The binder covers a surface of a bacterial putative pre-16S rRNA nuclease where helices meet strands and a loop. Nonpolar helical side chains fill the middle, with a cluster of lysines and arginines to one side and exposed strand backbone to the other. All structures and binding effects described here are computed predictions, not measurements.

Target sequence: MRILGVDLGERTLGLALSDPLGIVAGALQTIRRTSESKDLLALAGVMAEQEVGEIVVGLPLNMNGTRGPQAEKAEAFAQKLRERFGLPVHLWDERLSTVAAERSLLEADLSRKKRKKVIDQVAAALFLQSFLDARALARKDEA

Starting design, a 75-residue minibinder: SEAEQVDRNLDIVEEYLRKAQEAADNPKAMQEIFEELQRATREFRRRAKKPELRRLYGFLAWFAGEKARKARAAQ

Predicted structure:
């Protein structure tokens, strides 16, 4: 089974997907948000098609480690995913990836929809990779 | 126009991302795809004039390089 990474935006869901062994994360697609029920239906379709068994939601903490409005939305969304799908859903601090500081600079001149679409997918792939790497290290320490 | 060129460049980026996802079970193929993406985005950066576009393409080239390295390590 694969692990799905979800980057929750105001108007988009940036998706990333692991290989079946949970080693390498790749960008998958971006879904345009419409309503919560339609967003969950779209995710259900992706999850069934890709045989997803675990979800990682990016947690956009403030740089000082405190929770802002975006982090609260991500936490609420993760809880909705747990309730809807009954799968493990992890929140993963986006500051643990190398993209956190670069993302705000890269979003300059994002009026074009396609630029945002690509950035969201890549961001999802980066924090999912950070999660996979951390998991691999923790399992090595347990062995 | 410059905006149209950026759109065409990002179409190319998305095609490489799609190819890499289709090759997710093949680390060697993934490595090759991301190396090609890195070369393409470095060329896009070389040709870009606006600082924000150079930052965008530089970030994408760095991303592709990191994914190629990870795919190589998975072999």
């Amino acid at each position: 089974m694969r692990i799905l990474g979800v980057d929750l935006g105001e108007r988009t869901l940036g998706l990333a997907l692991s290989d079946p062994l949970g080693i390498v994360a790749g960008a998958l697609q971006t879904i345009r948000r419409t309503s919560e029920s339609k967003d969950l239906l779209a995710l259900a379709g992706v999850m069934a098609e890709q045989e997803v068994g675990e979800i990682v939601v990016g947690l956009p903490l403030n740089m000082n480690g405190t929770r802002g409005p975006q982090a609260e939305k991500a936490e609420a969304f993760a809880q909705k995913l747990r309730e809807r799908f009954g799968l493990p859903v992890h929140l993963w601090d986006e500051r643990l990836s190398t993209v956190a500081a670069e993302r705000s600079l890269l979003e300059a001149d994002l009026s074009r929809k396609k630029r945002k679409k690509v950035i969201d997918q890549v961001a999802a792939a980066l924090f999912l990779q950070s999660f996979l790497d951390a998991r691999a290290l923790a399992r090595k320490d347990e062995a | 126009s410059e905006a149209e060129q950026v759109d065409r460049n990002l179409d190319i980026v998305e095609e490489y991302l799609r190819k890499a996802q289709e090759a997710a079970d093949n680390p060697k193929a993934m490595q090759e795809i991301f190396e090609e993406l890195q070369r393409a985005t470095r060329e896009f950066r070389r040709r870009a004039k606006k600082p924000e576009l150079r930052r965008l393409y530089g970030f994408l080239a760095w991303f592709a390089g990191e994914k190629a390295r990870k795919a190589r390590a998975a072999q």

The binder has three helices and meets the target mainly through helices 1 and 3. Each candidate makes one swap in the working design, the best binder so far, and is compared with it.

E14D shortens a glutamate on binder helix 1 that forms a salt bridge with target K117, hydrogen bonds to Q121 and lies against V118. Predicted affinity falls, and the swap is dropped. The candidate cannot be placed reliably on the target. Since the charge is unchanged, the likely problem is that aspartate lacks the reach to serve these partners.

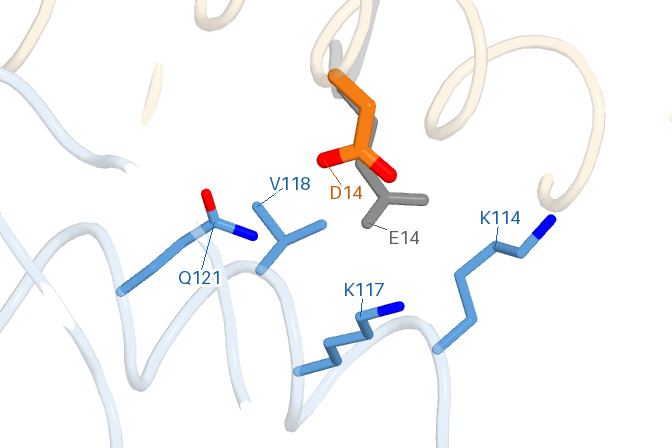
E14D, with the old side chain in gray, the new one in orange and target K114, K117, V118 and Q121 in blue. These views use one predicted model apiece and draw its polar contacts as dashes; the text counts only contacts that most of the models share.

D7Y replaces a helix 1 aspartate that pairs with target R112. This candidate is predicted to bind far worse, and D7 stays. The tyrosine's contacts are uncertain, but losing a negative charge beside the target's basic cluster is a plausible cause.

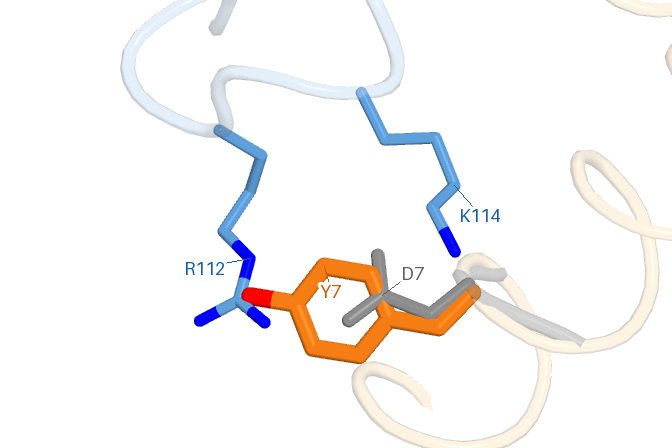
D7Y laid onto the earlier design's pose, beside target R112 and K114.

On binder helix 3, F63M changes a ring that rests on target V122, A125 and L126. The swap is computed to be strongly unfavorable and is set aside. No dependable arrangement of the complex emerges. Methionine is also nonpolar, so this patch may need the broad, rigid shape of phenylalanine.

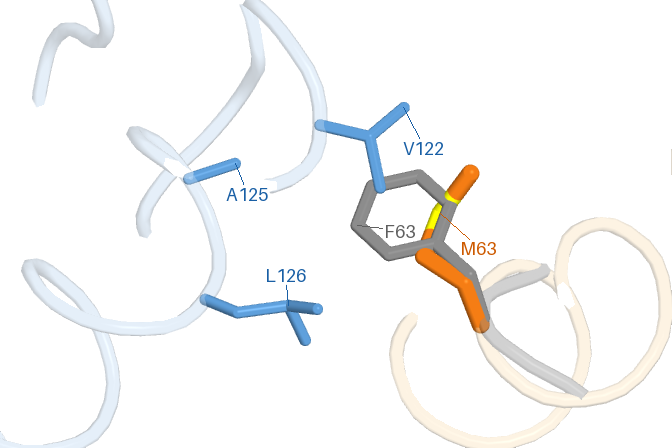
F63M overlaid on the earlier design's pose, with target V122, A125 and L126.

V13W enlarges a helix 1 valine that only grazes target V118. The change is expected to hurt, so valine remains. Tryptophan does reach target V118 and V122, and binder L60 picks up V118, but binder L56 loses target I119 and binder W62 loses target T98. The bulky ring may gain its contacts by nudging helix 3 out of place.

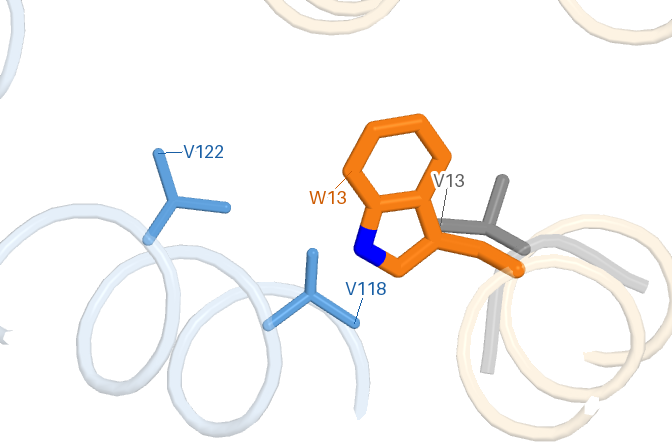
V13W next to target V118 and V122.

L10T puts a small polar residue in place of a helix 1 leucine lying against target K114, R115 and V118. Predicted affinity falls, and leucine is retained. Threonine touches only K114, and although binder L56 gains target R115, binder E14 loses its hydrogen bond to target Q121. Leucine probably suits this spot because lysine and arginine offer long nonpolar stems beneath their charges.

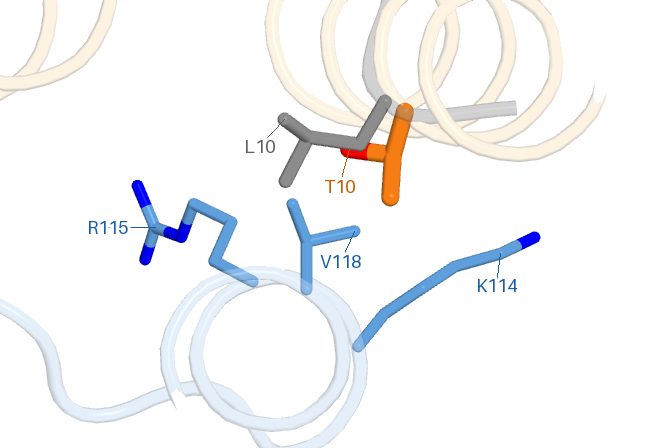
L10T among target K114, R115 and V118.

F59Y adds a hydroxyl to a helix 3 ring surrounded by target V99, L106, I119, V122 and L126. The swap is predicted to be harmful and is not kept. The binder's placement becomes uncertain, perhaps because the hydroxyl must shed water to enter a pocket with little to hydrogen bond to.

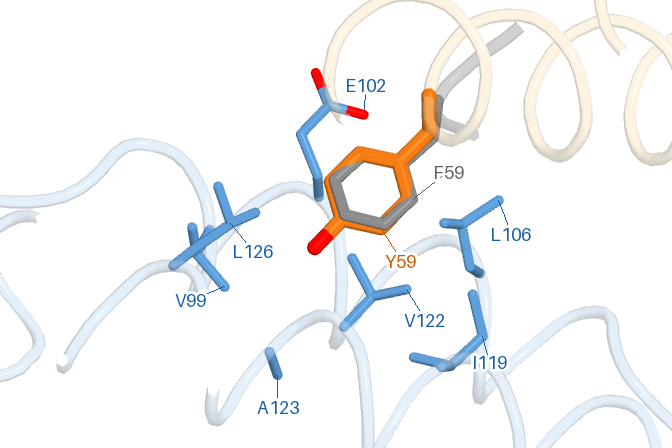
F59Y with target V99, E102, L106, I119, V122, A123 and L126.

K67Y exchanges a helix 3 lysine that hydrogen bonds to target Q129 and the backbone of A25. Predicted affinity is about the same, and the working design keeps lysine. Tyrosine bonds to the backbones of target A25 and A125, while contacts elsewhere lapse, including the salt bridge from binder D25 to target R2. The positive charge seems dispensable here.

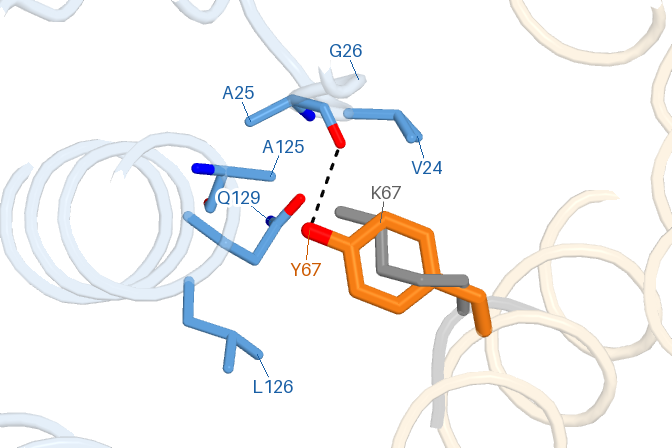
K67Y near target A25, A125 and Q129.

Q21N shortens a helix 1 glutamine that leans on the target's strand residues L17 and L28. Predicted affinity rises sharply, and this candidate becomes the working design. Asparagine keeps L28 and hydrogen bonds to the backbone of target A27. Binder A24 now meets target D19, and binder L56 gains target R115 as binder V6 loses it. In this setting the shorter amide may fit the exposed backbone more readily, though the shifts elsewhere could also contribute.

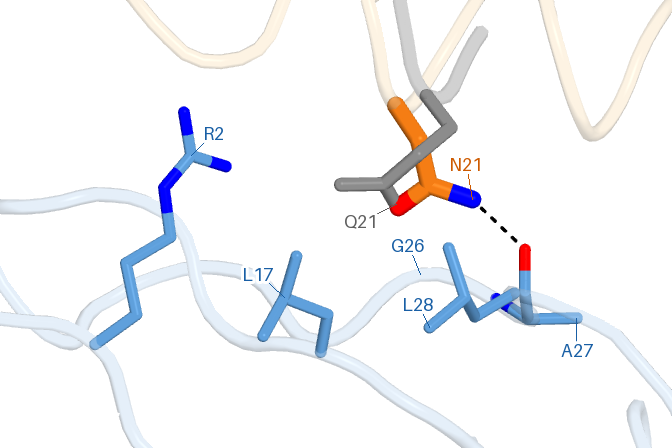
Q21N beside target L17, G26, A27 and L28.

F63V puts a small branched side chain where the helix 3 ring covers target V122, A125 and L126. It is expected to hurt badly and is discarded. The modelled complex is too uncertain to read contacts from. Valine probably leaves much of the patch uncovered, and it also tends to sit poorly in helices.

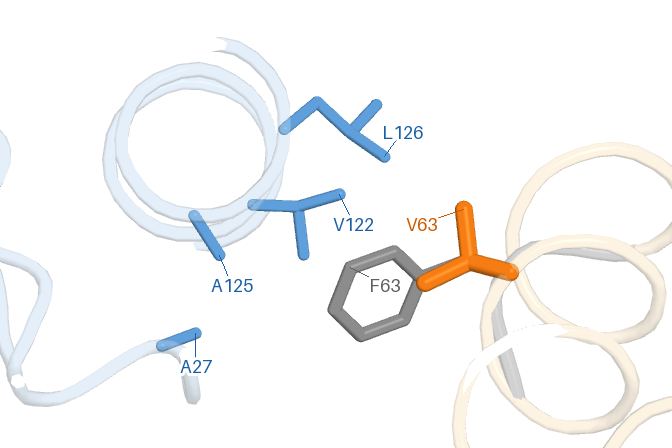
F63V laid onto the earlier design's pose, with target A27, V122, A125 and L126.

F63Y adds a hydroxyl to the same ring over target V122, A125 and L126. Predicted affinity falls steeply, so F63 stays. Tyrosine touches the same residues, but binder A24 loses target D19, binder E52 sits near the like charge of target D109, and binder D7 gains a hydrogen bond to target S111. These changes do not clearly explain so large a loss, though burying the hydroxyl may be costly.

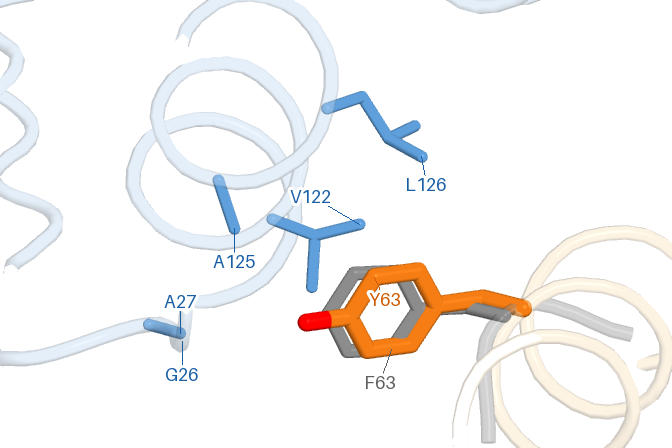
F63Y with target G26, A27, V122, A125 and L126.

K70L removes the charge from a helix 3 lysine that touches target Q129 and forms a salt bridge with D133. The swap is predicted to be harmless but brings no gain, and it is not adopted. Leucine keeps the Q129 contact without the salt bridge, which suggests that this peripheral ion pair contributes little.

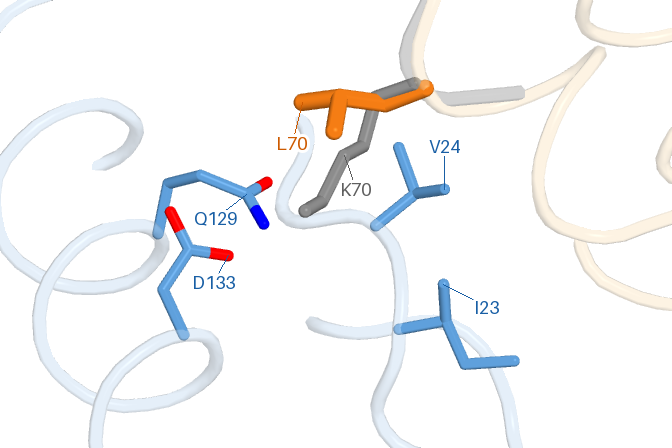
K70L near target I23, V24, Q129 and D133.

D7T alters the helix 1 aspartate, which in the working design now lies against target K114. The result is computed to be highly unfavorable, and aspartate is retained. Threonine's contacts cannot be assigned with confidence. With both a small and a large neutral residue faring poorly, attraction to the basic cluster looks important even without a steady salt bridge.

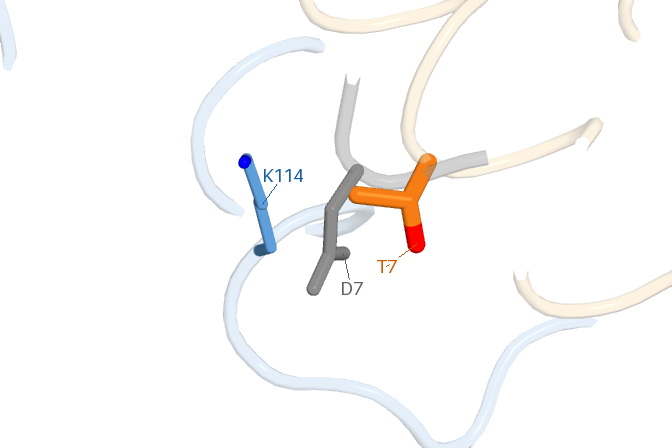
D7T beside target K114.

L17F brings an aromatic ring to binder helix 1, where leucine touches target A27 and Q121. The candidate is predicted to bind better, making Q21N+L17F the working design. Phenylalanine keeps both contacts and extends to target V122, while binder K67 settles against target A25. The ring appears to fill more of the space between the target's strand and helix.

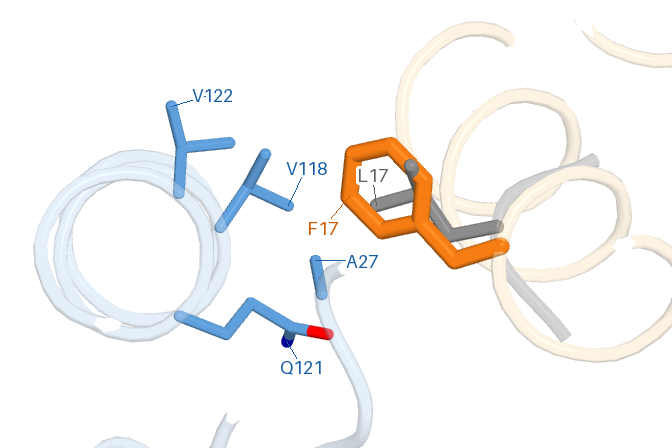
L17F among target A27, V118, Q121 and V122.

A24I enlarges an alanine in the loop after binder helix 1, where it touches target D19. Predicted affinity falls, and alanine stays. Isoleucine adds target S18, and binder D25 gains a salt bridge with target R2, but binder F17, M30 and R55 lose target Q121, V24 and L105, respectively. Extra bulk in the loop may shift the binder at the expense of its fit elsewhere.

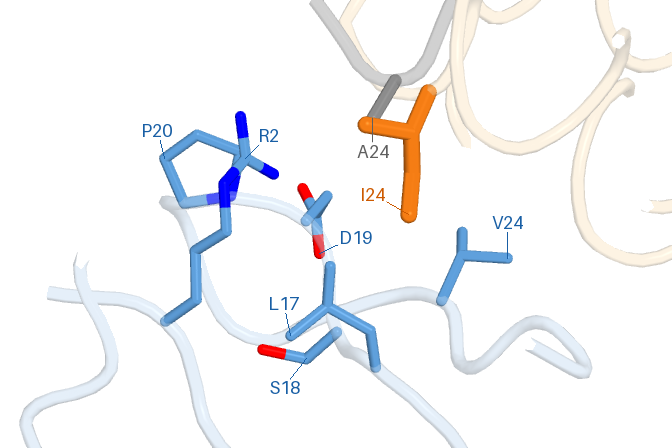
A24I with target R2, S18, D19, P20 and V24.

K67Q substitutes a neutral amide for the helix 3 lysine bonded to target Q129 and the A25 backbone. Computed binding is essentially unchanged, as is the working design. Glutamine makes both hydrogen bonds. Like tyrosine, it suggests that a donor long enough to reach the backbone is sufficient.

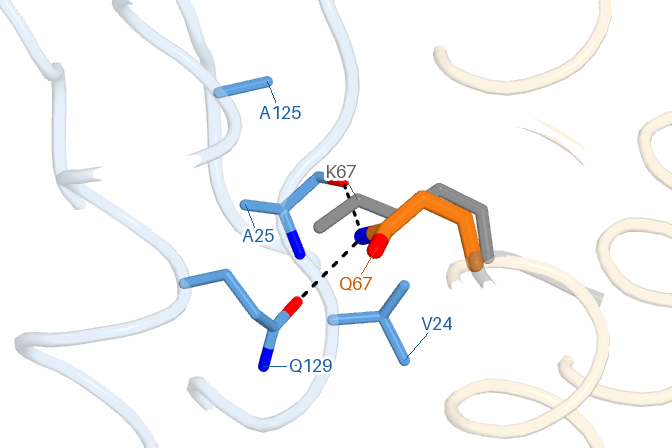
K67Q near target V24, A25, A125 and Q129.

P27Y replaces a proline near the start of binder helix 2 that has no lasting contact with the target. The swap is predicted to be helpful, and the working design becomes Q21N+L17F+P27Y. Tyrosine hydrogen bonds to target D19 and lies against L21, I23 and V24. Nearby, binder A24 moves from target D19 to P20, and binder N21 loses target L28. A ring with a polar tip probably suits this target loop, which sets an acid among nonpolar side chains.

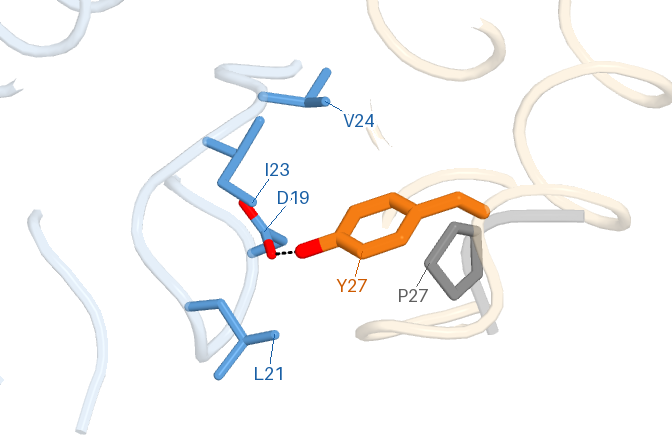
P27Y beside target D19, L21, I23 and V24.

F17Y adds a hydroxyl to the helix 1 ring, now resting on target A27 and V122. Predicted affinity holds about level, and phenylalanine is kept. Tyrosine makes the same contacts, so this site seems to have room for a hydroxyl, unlike those of binder F59 and F63.

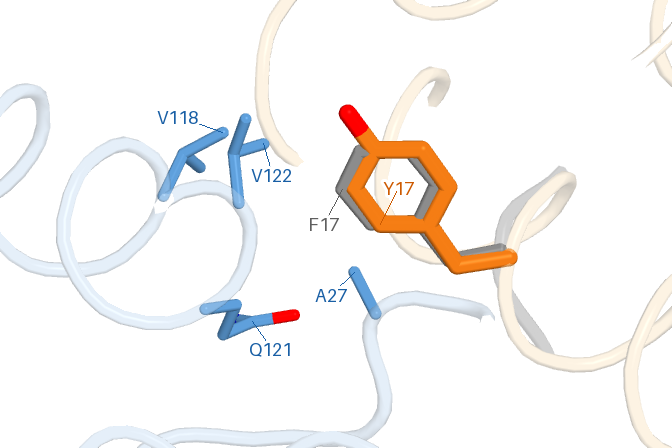
F17Y with target A27, V118, Q121 and V122.

N21Q restores the starting glutamine on helix 1, where asparagine hydrogen bonds to the backbone of target A27. The candidate is predicted to bind about as well, and N21 remains. Glutamine now bonds to the backbones of target L17, G26 and A27, which it did not do in the starting design. Asparagine's earlier advantage therefore seems to depend on context, and with binder F17 and Y27 present either amide can engage the strands.

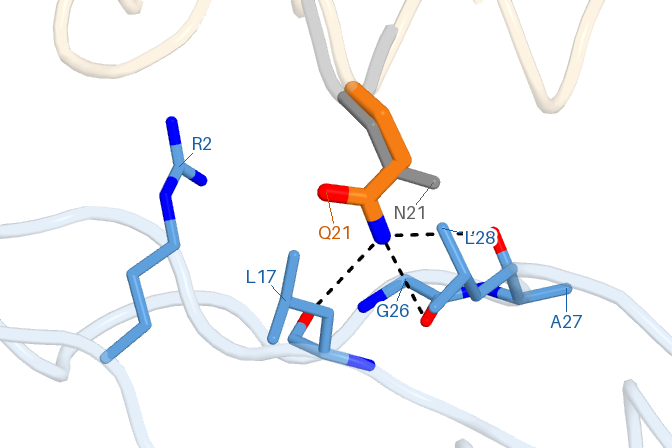
N21Q beside target L17, G26, A27 and L28.

F17I trades the helix 1 ring on target A27 and V122 for a branched aliphatic side chain. It is expected to hurt greatly and is rejected. Isoleucine keeps A27 but loses V122, which both aromatic residues reach. It is probably too short to span the gap, and its branch near the backbone may also fit awkwardly.

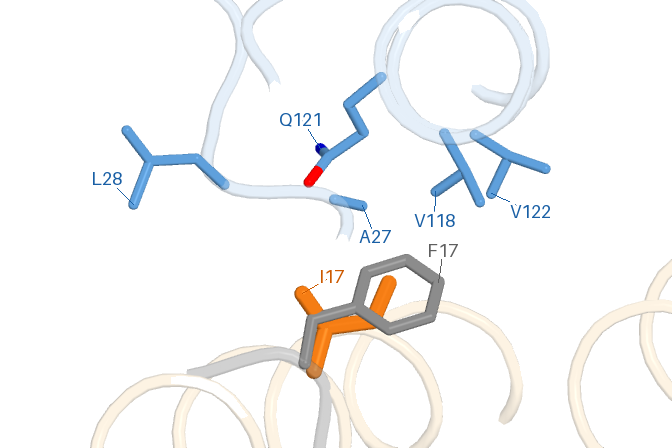
F17I among target A27, L28, V118, Q121 and V122.

The best design overall is Q21N+L17F+P27Y, which is predicted to bind far better than the start.

Its sequence: SEAEQVDRNLDIVEEYFRKANEAADNYKAMQEIFEELQRATREFRRRAKKPELRRLYGFLAWFAGEKARKARAAQ

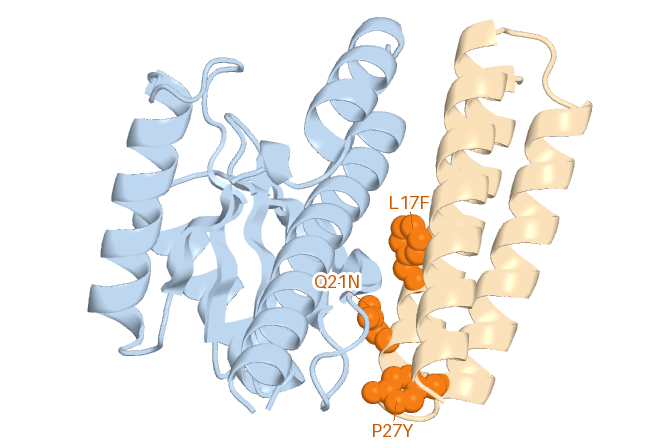
The whole final complex, with the target in pale blue, the binder in pale orange and the side chains changed by Q21N+L17F+P27Y as orange spheres.

The predictions favor a binder that covers the target's nonpolar helical face, around I119, V122, A125 and L126, with phenylalanines at binder positions 59 and 63. Beside the target's basic cluster, they favor aspartate at binder position 7, leucine at 10 and the full reach of glutamate at 14. Toward the strands and loop, they favor an aromatic ring at binder position 17 spanning target A27 and V122, an amide at 21 that bonds to the target's backbone, and tyrosine at 27 against the target's D19 to V24 loop.

Binder positions 67 and 70 are more forgiving: the first accepts other long hydrogen bond donors, and the second can give up its salt bridge. The predictions argue against hydroxyls on binder rings 59 and 63, aliphatic replacements at 17 or 63, a neutral residue at 7, shorter side chains at 10 or 14, and added bulk at 13 or 24, where new local contacts come with losses elsewhere in the interface.